The target is a flavin reductase family protein from Vampirovibrio. Its site combines a short helix, a strand and several loops, offering both greasy and charged side chains along with exposed backbone.

Target sequence: MSEQLMNKEAIGQAIGRIPSGVFIITAQRGEQKIGMMGSWVAQAGFEPPVISVAIHPEREIYKVIEETGRFSVNVLSNENMNLMKAFSRYSPDQFNDVAHEISENGLVLTEAVAVMHCRFVGKCTLSEHHLFLGEVIDGAYLNHEQAPMVHLRKSGFNY

Starting binder, a 64-residue miniprotein: MDEFDELLSKSGDKADAQLYSAVLKAIKEGNPDRIPDDALQKVLKVMTDEQFQEVIDAFFEFIQ

Here is the predicted structure of the unmutated complex.
Amino acid sequence: MSEQLMNKEAIGQAIGRIPSGVFIITAQRGEQKIGMMGSWVAQAGFEPPVISVAIHPEREIYKVIEETGRFSVNVLSNENMNLMKAFSRYSPDQFNDVAHEISENGLVLTEAVAVMHCRFVGKCTLSEHHLFLGEVIDGAYLNHEQAPMVHLRKSGFNY
Amino acid sequence: MDEFDELLSKSGDKADAQLYSAVLKAIKEGNPDRIPDDALQKVLKVMTDEQFQEVIDAFFEFIQ
């Protein structure tokens, strides 16, 4: 195995030790409601409270967030695999069988553990996933008895 | 089309393993919509931690 291949394998193994949650990122443009399953969400500050979300430019939600300046992050539990199914691909019908509410600050998946409503404040485009920064302007802890889902990858070069 | 209905009507470790395999196969083939919600709920109760991670992996591999 070449040194380059061994180095990439080692980098992937190391990155894969970063545990992640599983989330549904939601946004709305007029009547269009959109959600996307994601995993790379991290806190980026306290004051103001800021989170980051990695989003590929090919995703339908990307332009919606840029145009509206708003998105929400819904934290999934082990009990929420139905939401993973519903948001595993884009469809204009994604929300038909999904319990949700529209609040002043964004969409809420009412079965989720928690929701954070964000104002889009910038992005970093260094890599193929762009890192969106959101100031958290509102939030709620919805289902207190549910454990947040944890995903642990074999390699950081796969989802 | 009756695969999940048939599997859901059965009980025991063998039926549970077949249900898990059917769920994982549907996701990996790009057809997660075929999985009834009650099949997802039932398999959740019987999956090991490793199997649970395999299902999560499969959902993420499907969306890429």

The binder's third helix and neighbouring loops lie along target residues Asn78 to Arg89, while its fourth helix also reaches target Met37 and the loop around His151. All structures and outcomes here are computed predictions, untested by experiment. Each trial mutates the parent, meaning the best binder so far.

Problem. What happens with arginine in place of Phe52 and alanine in place of Ile63?

Solution. The design is far superior by the score and becomes the parent. Arg52 keeps the ring's contact with target Asn78 but leaves Met81 and Met149. Ala63 gives up target Met37, stays against Ser88 and gains a backbone hydrogen bond to target Arg59. A small side chain may let the helix end settle closer, though either mutation could carry the gain.

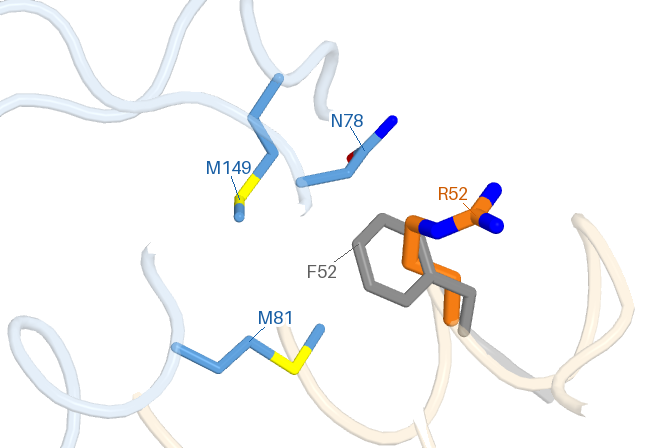
Arginine (orange) in place of Phe52 (gray), with target Asn78, Met81 and Met149 (blue). Here and below, any dashes link polar atoms that lie close in one sampled model; the discussion ignores those that don't recur across predictions.

Problem. How does the binder fare with lysine in place of Gln41 and serine in place of Asp57?

Solution. It is about level with the parent, which stays. Neither residue at 41 makes steady target contact. Ser57 trades aspartate's hydrogen bond to target His151 for one to the Tyr159 backbone, and binder Gln53 picks up a bond to His151, perhaps compensating.

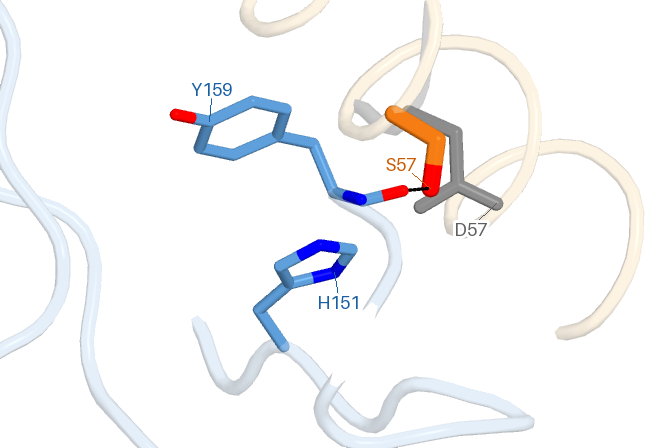
Serine in place of Asp57, with target His151 and Tyr159.

Problem. What follows from leucine in place of Gln53 and valine in place of Phe60?

Solution. By the score, this design is inferior. Leucine's side chain cannot reproduce glutamine's hydrogen bonds to the backbone of target Val150 and Leu152. Phe60 spans target Val22, Met37, Gly38, Ser39, His151 and Tyr159, whereas valine reaches only His151 and Tyr159. Either loss could matter.

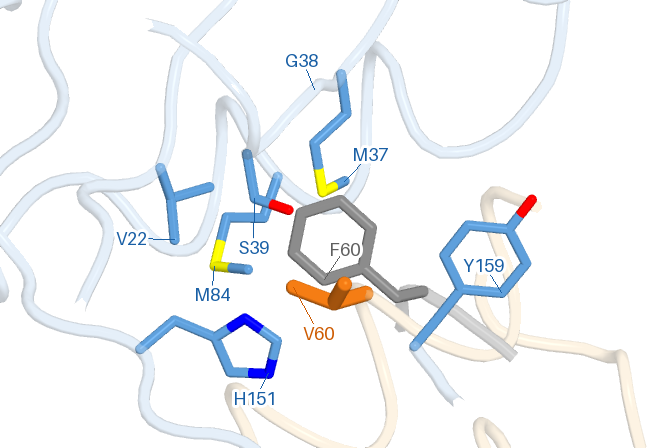
Valine in place of Phe60, with target Val22, Met37, Ser39, His151 and Tyr159.

Problem. What about phenylalanine in place of Arg52, glycine in place of Gln53 and valine in place of Phe59?

Solution. The result is far inferior. Phe52 regains target Met149, but Gly53 has no steady contact, and glycine tends to destabilize helices. Val59 keeps target Met37 and Met84 while losing Lys85. Binder residues 44, 47 and 55 also shed contacts, suggesting a wider loosening.

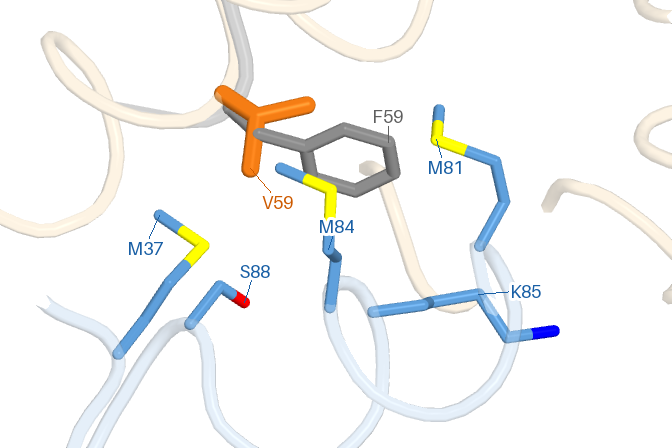
Valine in place of Phe59, with target Met37, Met84 and Lys85.

Problem. What is the effect of leucine in place of Asp57 and arginine in place of Ala63?

Solution. The score rates this one inferior. Leu57 forfeits the hydrogen bond to target His151 and only grazes the surface. Arg63 bonds to the backbone of target Met37 but brings its positive charge near target Arg59, where repulsion may offset that gain.

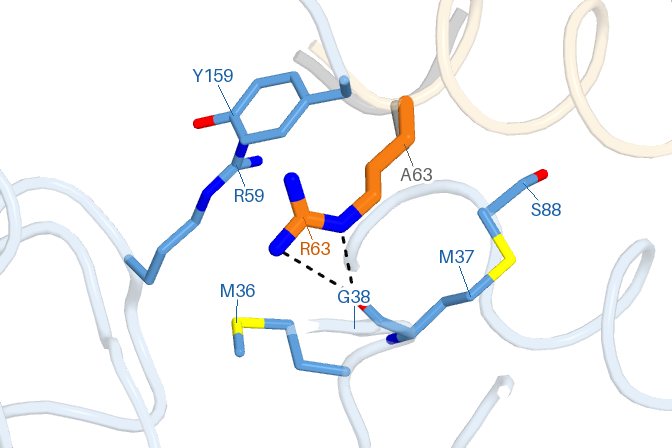
Arginine in place of Ala63, with target Met37, Arg59 and Ser88.

Problem. How do lysine in place of Pro36, leucine in place of Met47 and tyrosine in place of Phe59 compare with the parent?

Solution. Together they are inferior. Residue 36 skims target Lys85 either way, and Leu47 largely loses methionine's contact with target Met81. Tyr59 keeps the ring's partners, target Met37, Met84 and Lys85, though its hydroxyl may suit those greasy surroundings poorly. The contacts change too little to settle the cause.

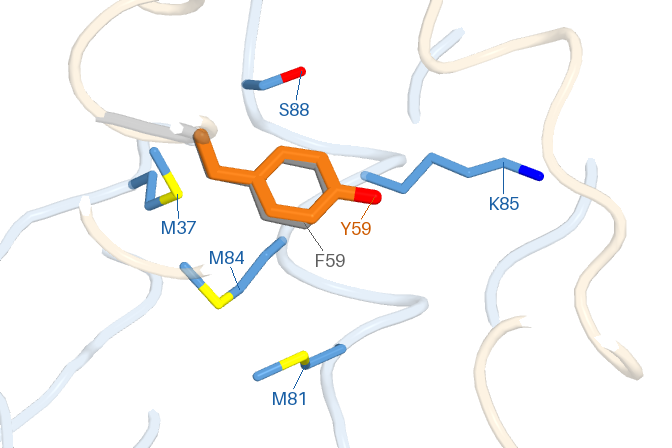
Tyrosine in place of Phe59, with target Met37, Met84 and Lys85.

Problem. What comes of arginine in place of Pro36, tyrosine in place of Arg52 and threonine in place of Ile56?

Solution. An inferior design results. Arg36, like proline, hardly meets target Lys85. Tyr52 hydrogen-bonds to target Asn78 and adds Met81 and Met149, but the smaller, more polar Thr56 loses Met149. Binder Gln53 and Asp57 each lose a hydrogen bond too, so a looser hold on the target's His151 loop may outweigh tyrosine's additions.

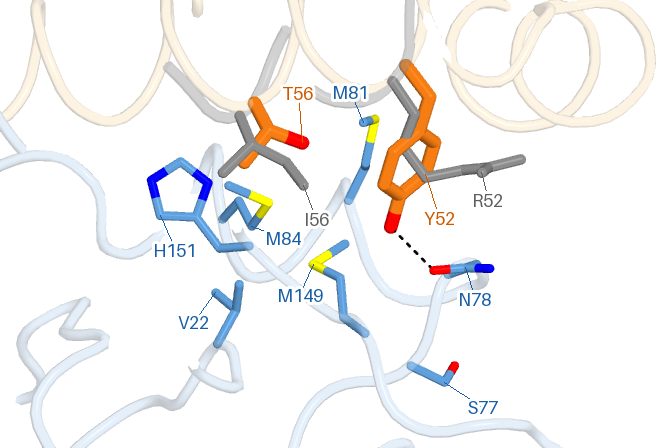
Threonine in place of Ile56 and tyrosine in place of Arg52, with target Asn78, Met81, Met84, Met149 and His151.

Problem. What happens with leucine in place of Pro32, glutamate in place of Leu44 and alanine in place of Glu61?

Solution. This combination is superior by the score and becomes the parent. Leu32 rests against target Lys85, which proline only brushed. Glu44 keeps leucine's contacts with target Glu79 and Met81 and adds a hydrogen bond to the Met81 backbone; a carboxylate suits the exposed amide groups at a helix's start. Binder Leu40 also regains target Met81. Residue 61 makes no steady contact either way, so 32 and 44 are the likelier contributors.

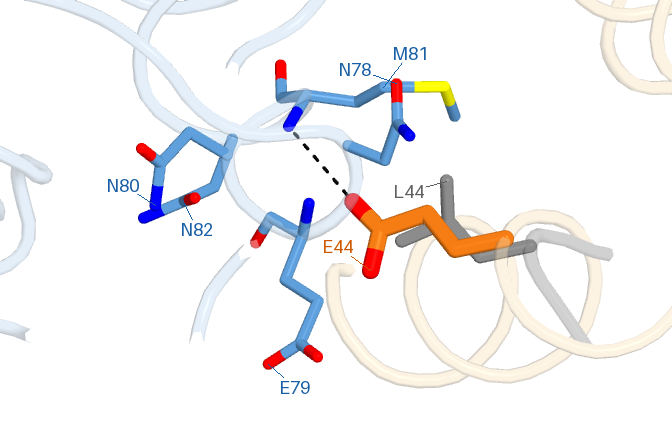
Glutamate in place of Leu44, with target Glu79, Asn80 and Met81.

Problem. How does the binder respond to methionine in place of Leu40 and lysine in place of Gln64?

Solution. It comes out inferior. Met40 keeps target Met81 and Lys85 and adds Asn82. Lys64 leaves target Tyr159 and forms backbone hydrogen bonds with target Arg59 and Ser88. With more gained than lost, the contacts do not explain the decline.

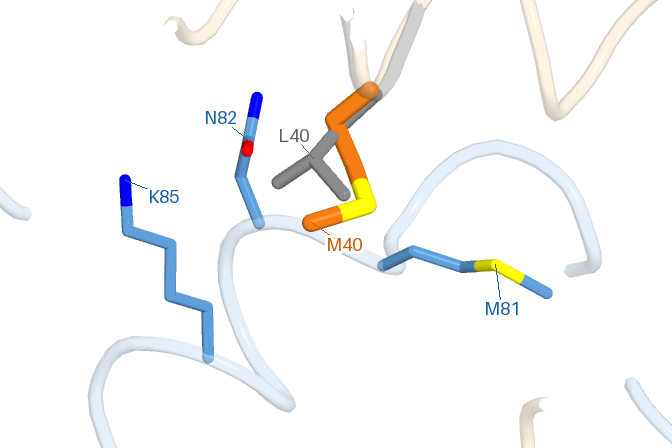
Methionine in place of Leu40, with target Met81, Asn82 and Lys85.

Problem. What about histidine in place of Leu32, arginine in place of Gln53 and asparagine in place of Ala63?

Solution. By the score, the design is far inferior. His32 exchanges packing on target Lys85 for a hydrogen bond to Ser88, and Asn63 adds bonds to the backbone of target Met37 and Ser88. Arg53, however, loses both of glutamine's bonds to the target backbone and scarcely reaches Leu152. That loss is a plausible cause, since it recurs with leucine and glycine.

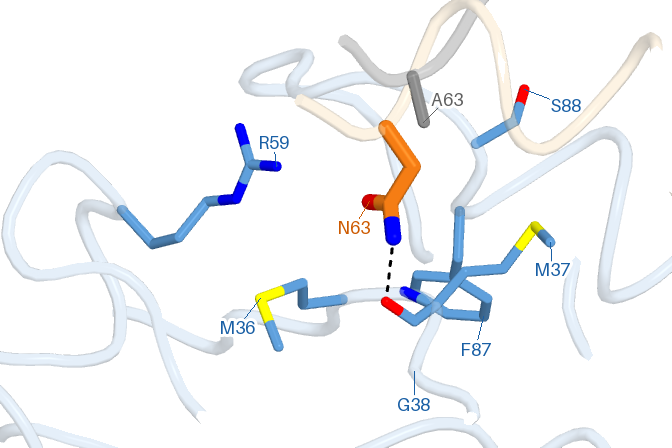
Asparagine in place of Ala63, with target Met37, Arg59 and Ser88.

Problem. What follows from lysine in place of Leu40 and isoleucine in place of Phe59?

Solution. The pair proves far inferior. Lys40 hydrogen-bonds to target Asn82 but sets a positive charge beside Lys85. Ile59 keeps target Met37 and Met84 while losing Met81 and Lys85. That lysine also loses its salt bridge to binder Asp37 and its hydrogen bond to the binder's Ile35 backbone, so repulsion and lost packing may together unseat it.

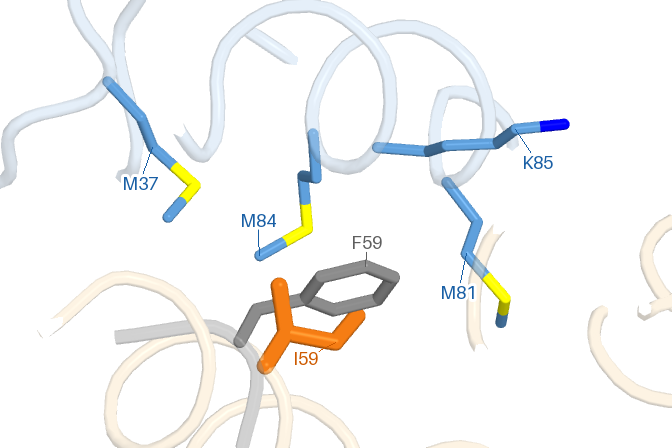
Isoleucine in place of Phe59, with target Met37, Met81, Met84 and Lys85.

Problem. What is the effect of leucine in place of Phe60 and asparagine in place of Phe62?

Solution. The score places this below the parent, as inferior. Leu60 retains much of the ring's pocket but misses target Val22 and Tyr159. Asn62 only brushes target Ser88 and Arg89, which phenylalanine covers. Both smaller side chains probably bury less surface.

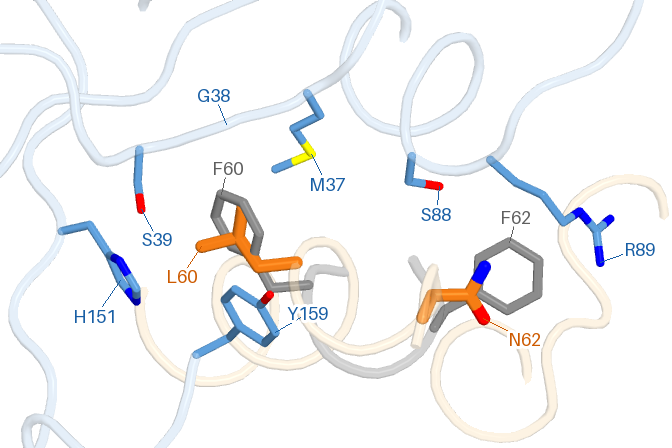
Leucine in place of Phe60 and asparagine in place of Phe62, with target Met37, Ser88, Arg89, His151 and Tyr159.

Problem. What comes of arginine in place of Leu40, arginine in place of Val55 and histidine in place of Phe62?

Solution. This design is far inferior, and its placement on the target is too uncertain to read new contacts. In the parent, Leu40 and Val55 both lean on target Met81, and Phe62 on Ser88 and Arg89. Two long cations would plausibly fit badly around a methionine so near target Lys85.

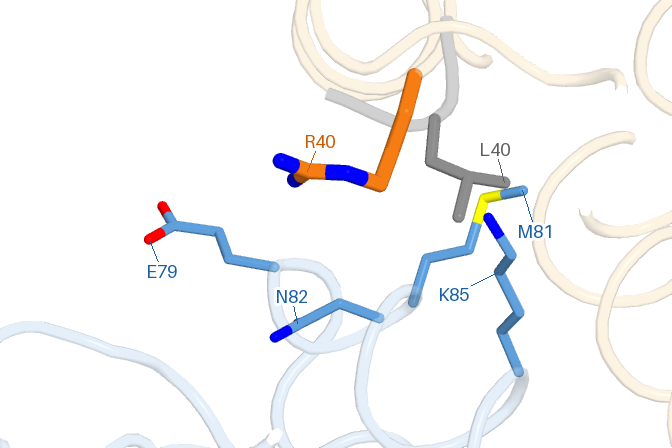
Arginine in place of Leu40, with target Met81, Asn82 and Lys85.

Problem. How does the binder fare with arginine in place of Asp57, serine in place of Phe60 and glutamine in place of Ala63?

Solution. It is inferior by the score. Arg57 drops the bond to target His151 and approaches the like-charged Lys154. Ser60 keeps only target Tyr159, probably leaving the ring's pocket underfilled. Gln63 bonds to the backbone of target Met37 but loses alanine's contacts with target Arg59 and Ser88.

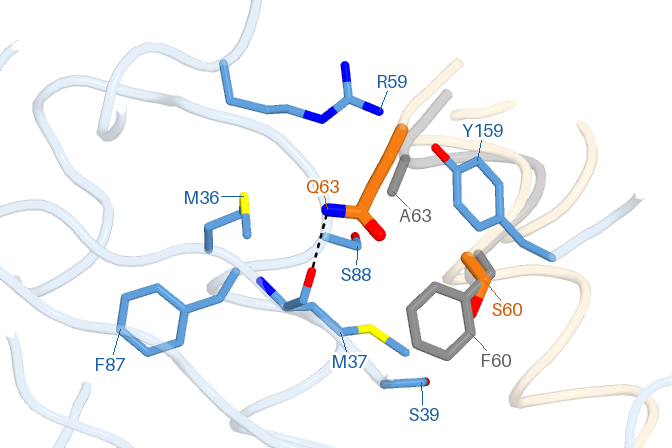
Serine in place of Phe60 and glutamine in place of Ala63, with target Met37, Ser39, Arg59, Ser88 and Tyr159.

Problem. What happens with methionine in place of Leu32, isoleucine in place of Leu40 and leucine in place of Arg52?

Solution. The outcome is an inferior design. Met32 only skims target Lys85, and Ile40 holds Met81 but loses Lys85. Leu52 gains target Met149 while giving up arginine's hydrogen bond to Asn78. Side-chain shape seems to matter around the target's lysine, beyond greasiness alone.

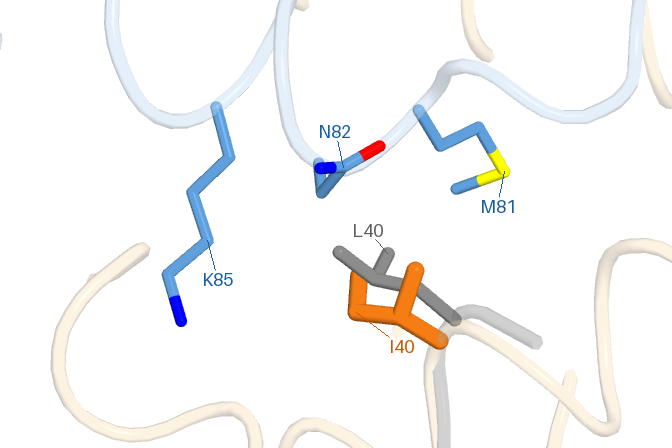
Isoleucine in place of Leu40, with target Met81, Asn82 and Lys85.

Problem. What about glutamine in place of Leu32, valine in place of Ile56 and glutamine in place of Phe60?

Solution. The score finds them inferior. Gln32 stays on target Lys85 and adds a hydrogen bond to Ser88. The shorter Val56 loses target Met84 and Met149. Gln60 bonds to target Ser39 but leaves Val22, Gly38 and His151. The new polar contacts apparently do not repay the lost packing.

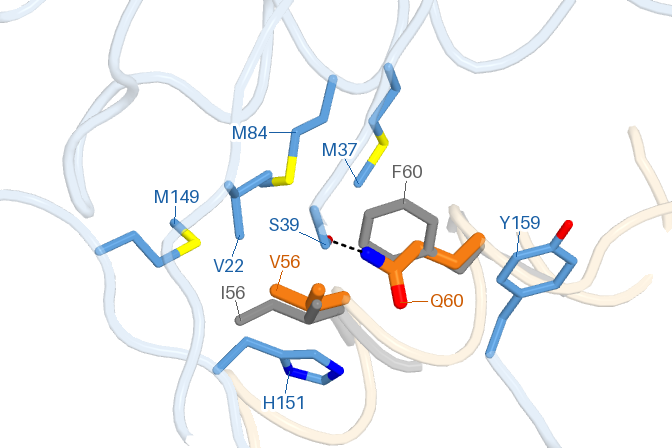
Glutamine in place of Phe60 and valine in place of Ile56, with target Val22, Ser39, Met84, Met149 and His151.

Problem. What follows from valine in place of Glu44, tyrosine in place of Arg52 and serine in place of Asp57?

Solution. Against the parent, this is inferior. Val44 touches target Asn78 and Met81 but cannot keep the bond to the Met81 backbone. Tyr52 again adds target Met81 and Met149, and Ser57 again switches from target His151 to Tyr159. Serine was tolerated earlier, which points tentatively to positions 44 and 52.

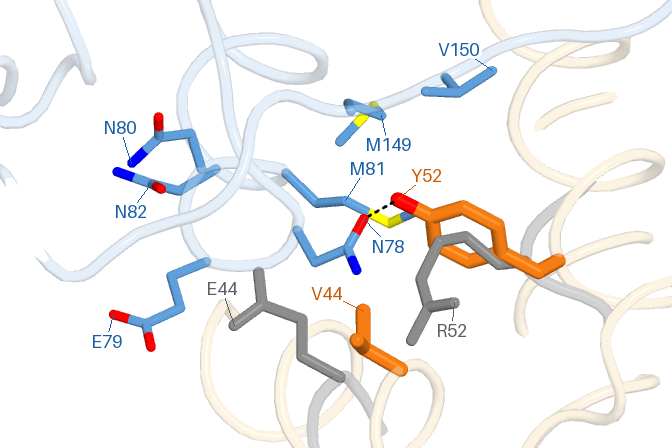
Valine in place of Glu44 and tyrosine in place of Arg52, with target Asn78, Glu79, Met81 and Met149.

The best design overall comes from trial 8, carrying Leu32, Glu44, Arg52, Ala61 and Ala63. It is far superior to the start by the score, and its interface is predicted with confidence.

Final binder: MDEFDELLSKSGDKADAQLYSAVLKAIKEGNLDRIPDDALQKVEKVMTDEQRQEVIDAFFAFAQ

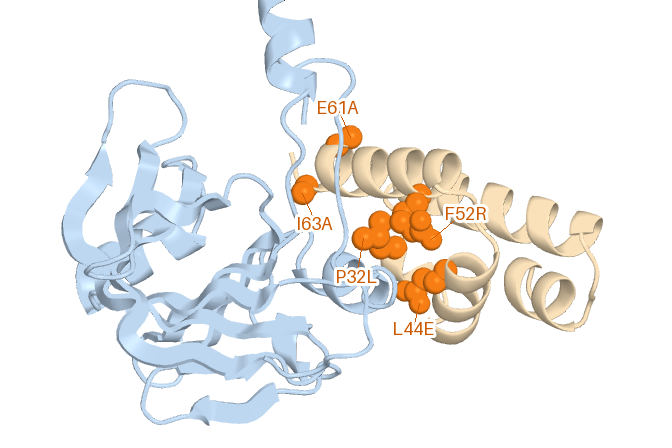
The final complex, with the target pale blue, the binder pale orange and side chains that differ from the start as orange spheres.

No mutation was tested alone, so the preferences at each position are inferences. The predictions favor a hydrophobic core on the binder: phenylalanine at 60 between target Val22, Met37, His151 and Tyr159, phenylalanine at 59 against target Met37, Met81, Met84 and Lys85, and isoleucine at 56 against target Met84 and Met149. Binder Leu40, Met47 and Val55 surround target Met81, Leu32 meets target Lys85, and Phe62 covers target Ser88 and Arg89.

Around that core, they favor well-placed polar groups: glutamine at 53 for the backbone of target Val150 and Leu152, glutamate at 44 for the target's Met81 backbone, arginine at 52 for target Asn78, and aspartate at 37 for target Lys85. Binder position 57 appears to want a short hydrogen-bonding side chain, and 63 a small one. The predictions disfavor shrinking the core residues, trading their packing for extra hydrogen bonds, and placing positive charge near target Arg59, Lys85 or Lys154.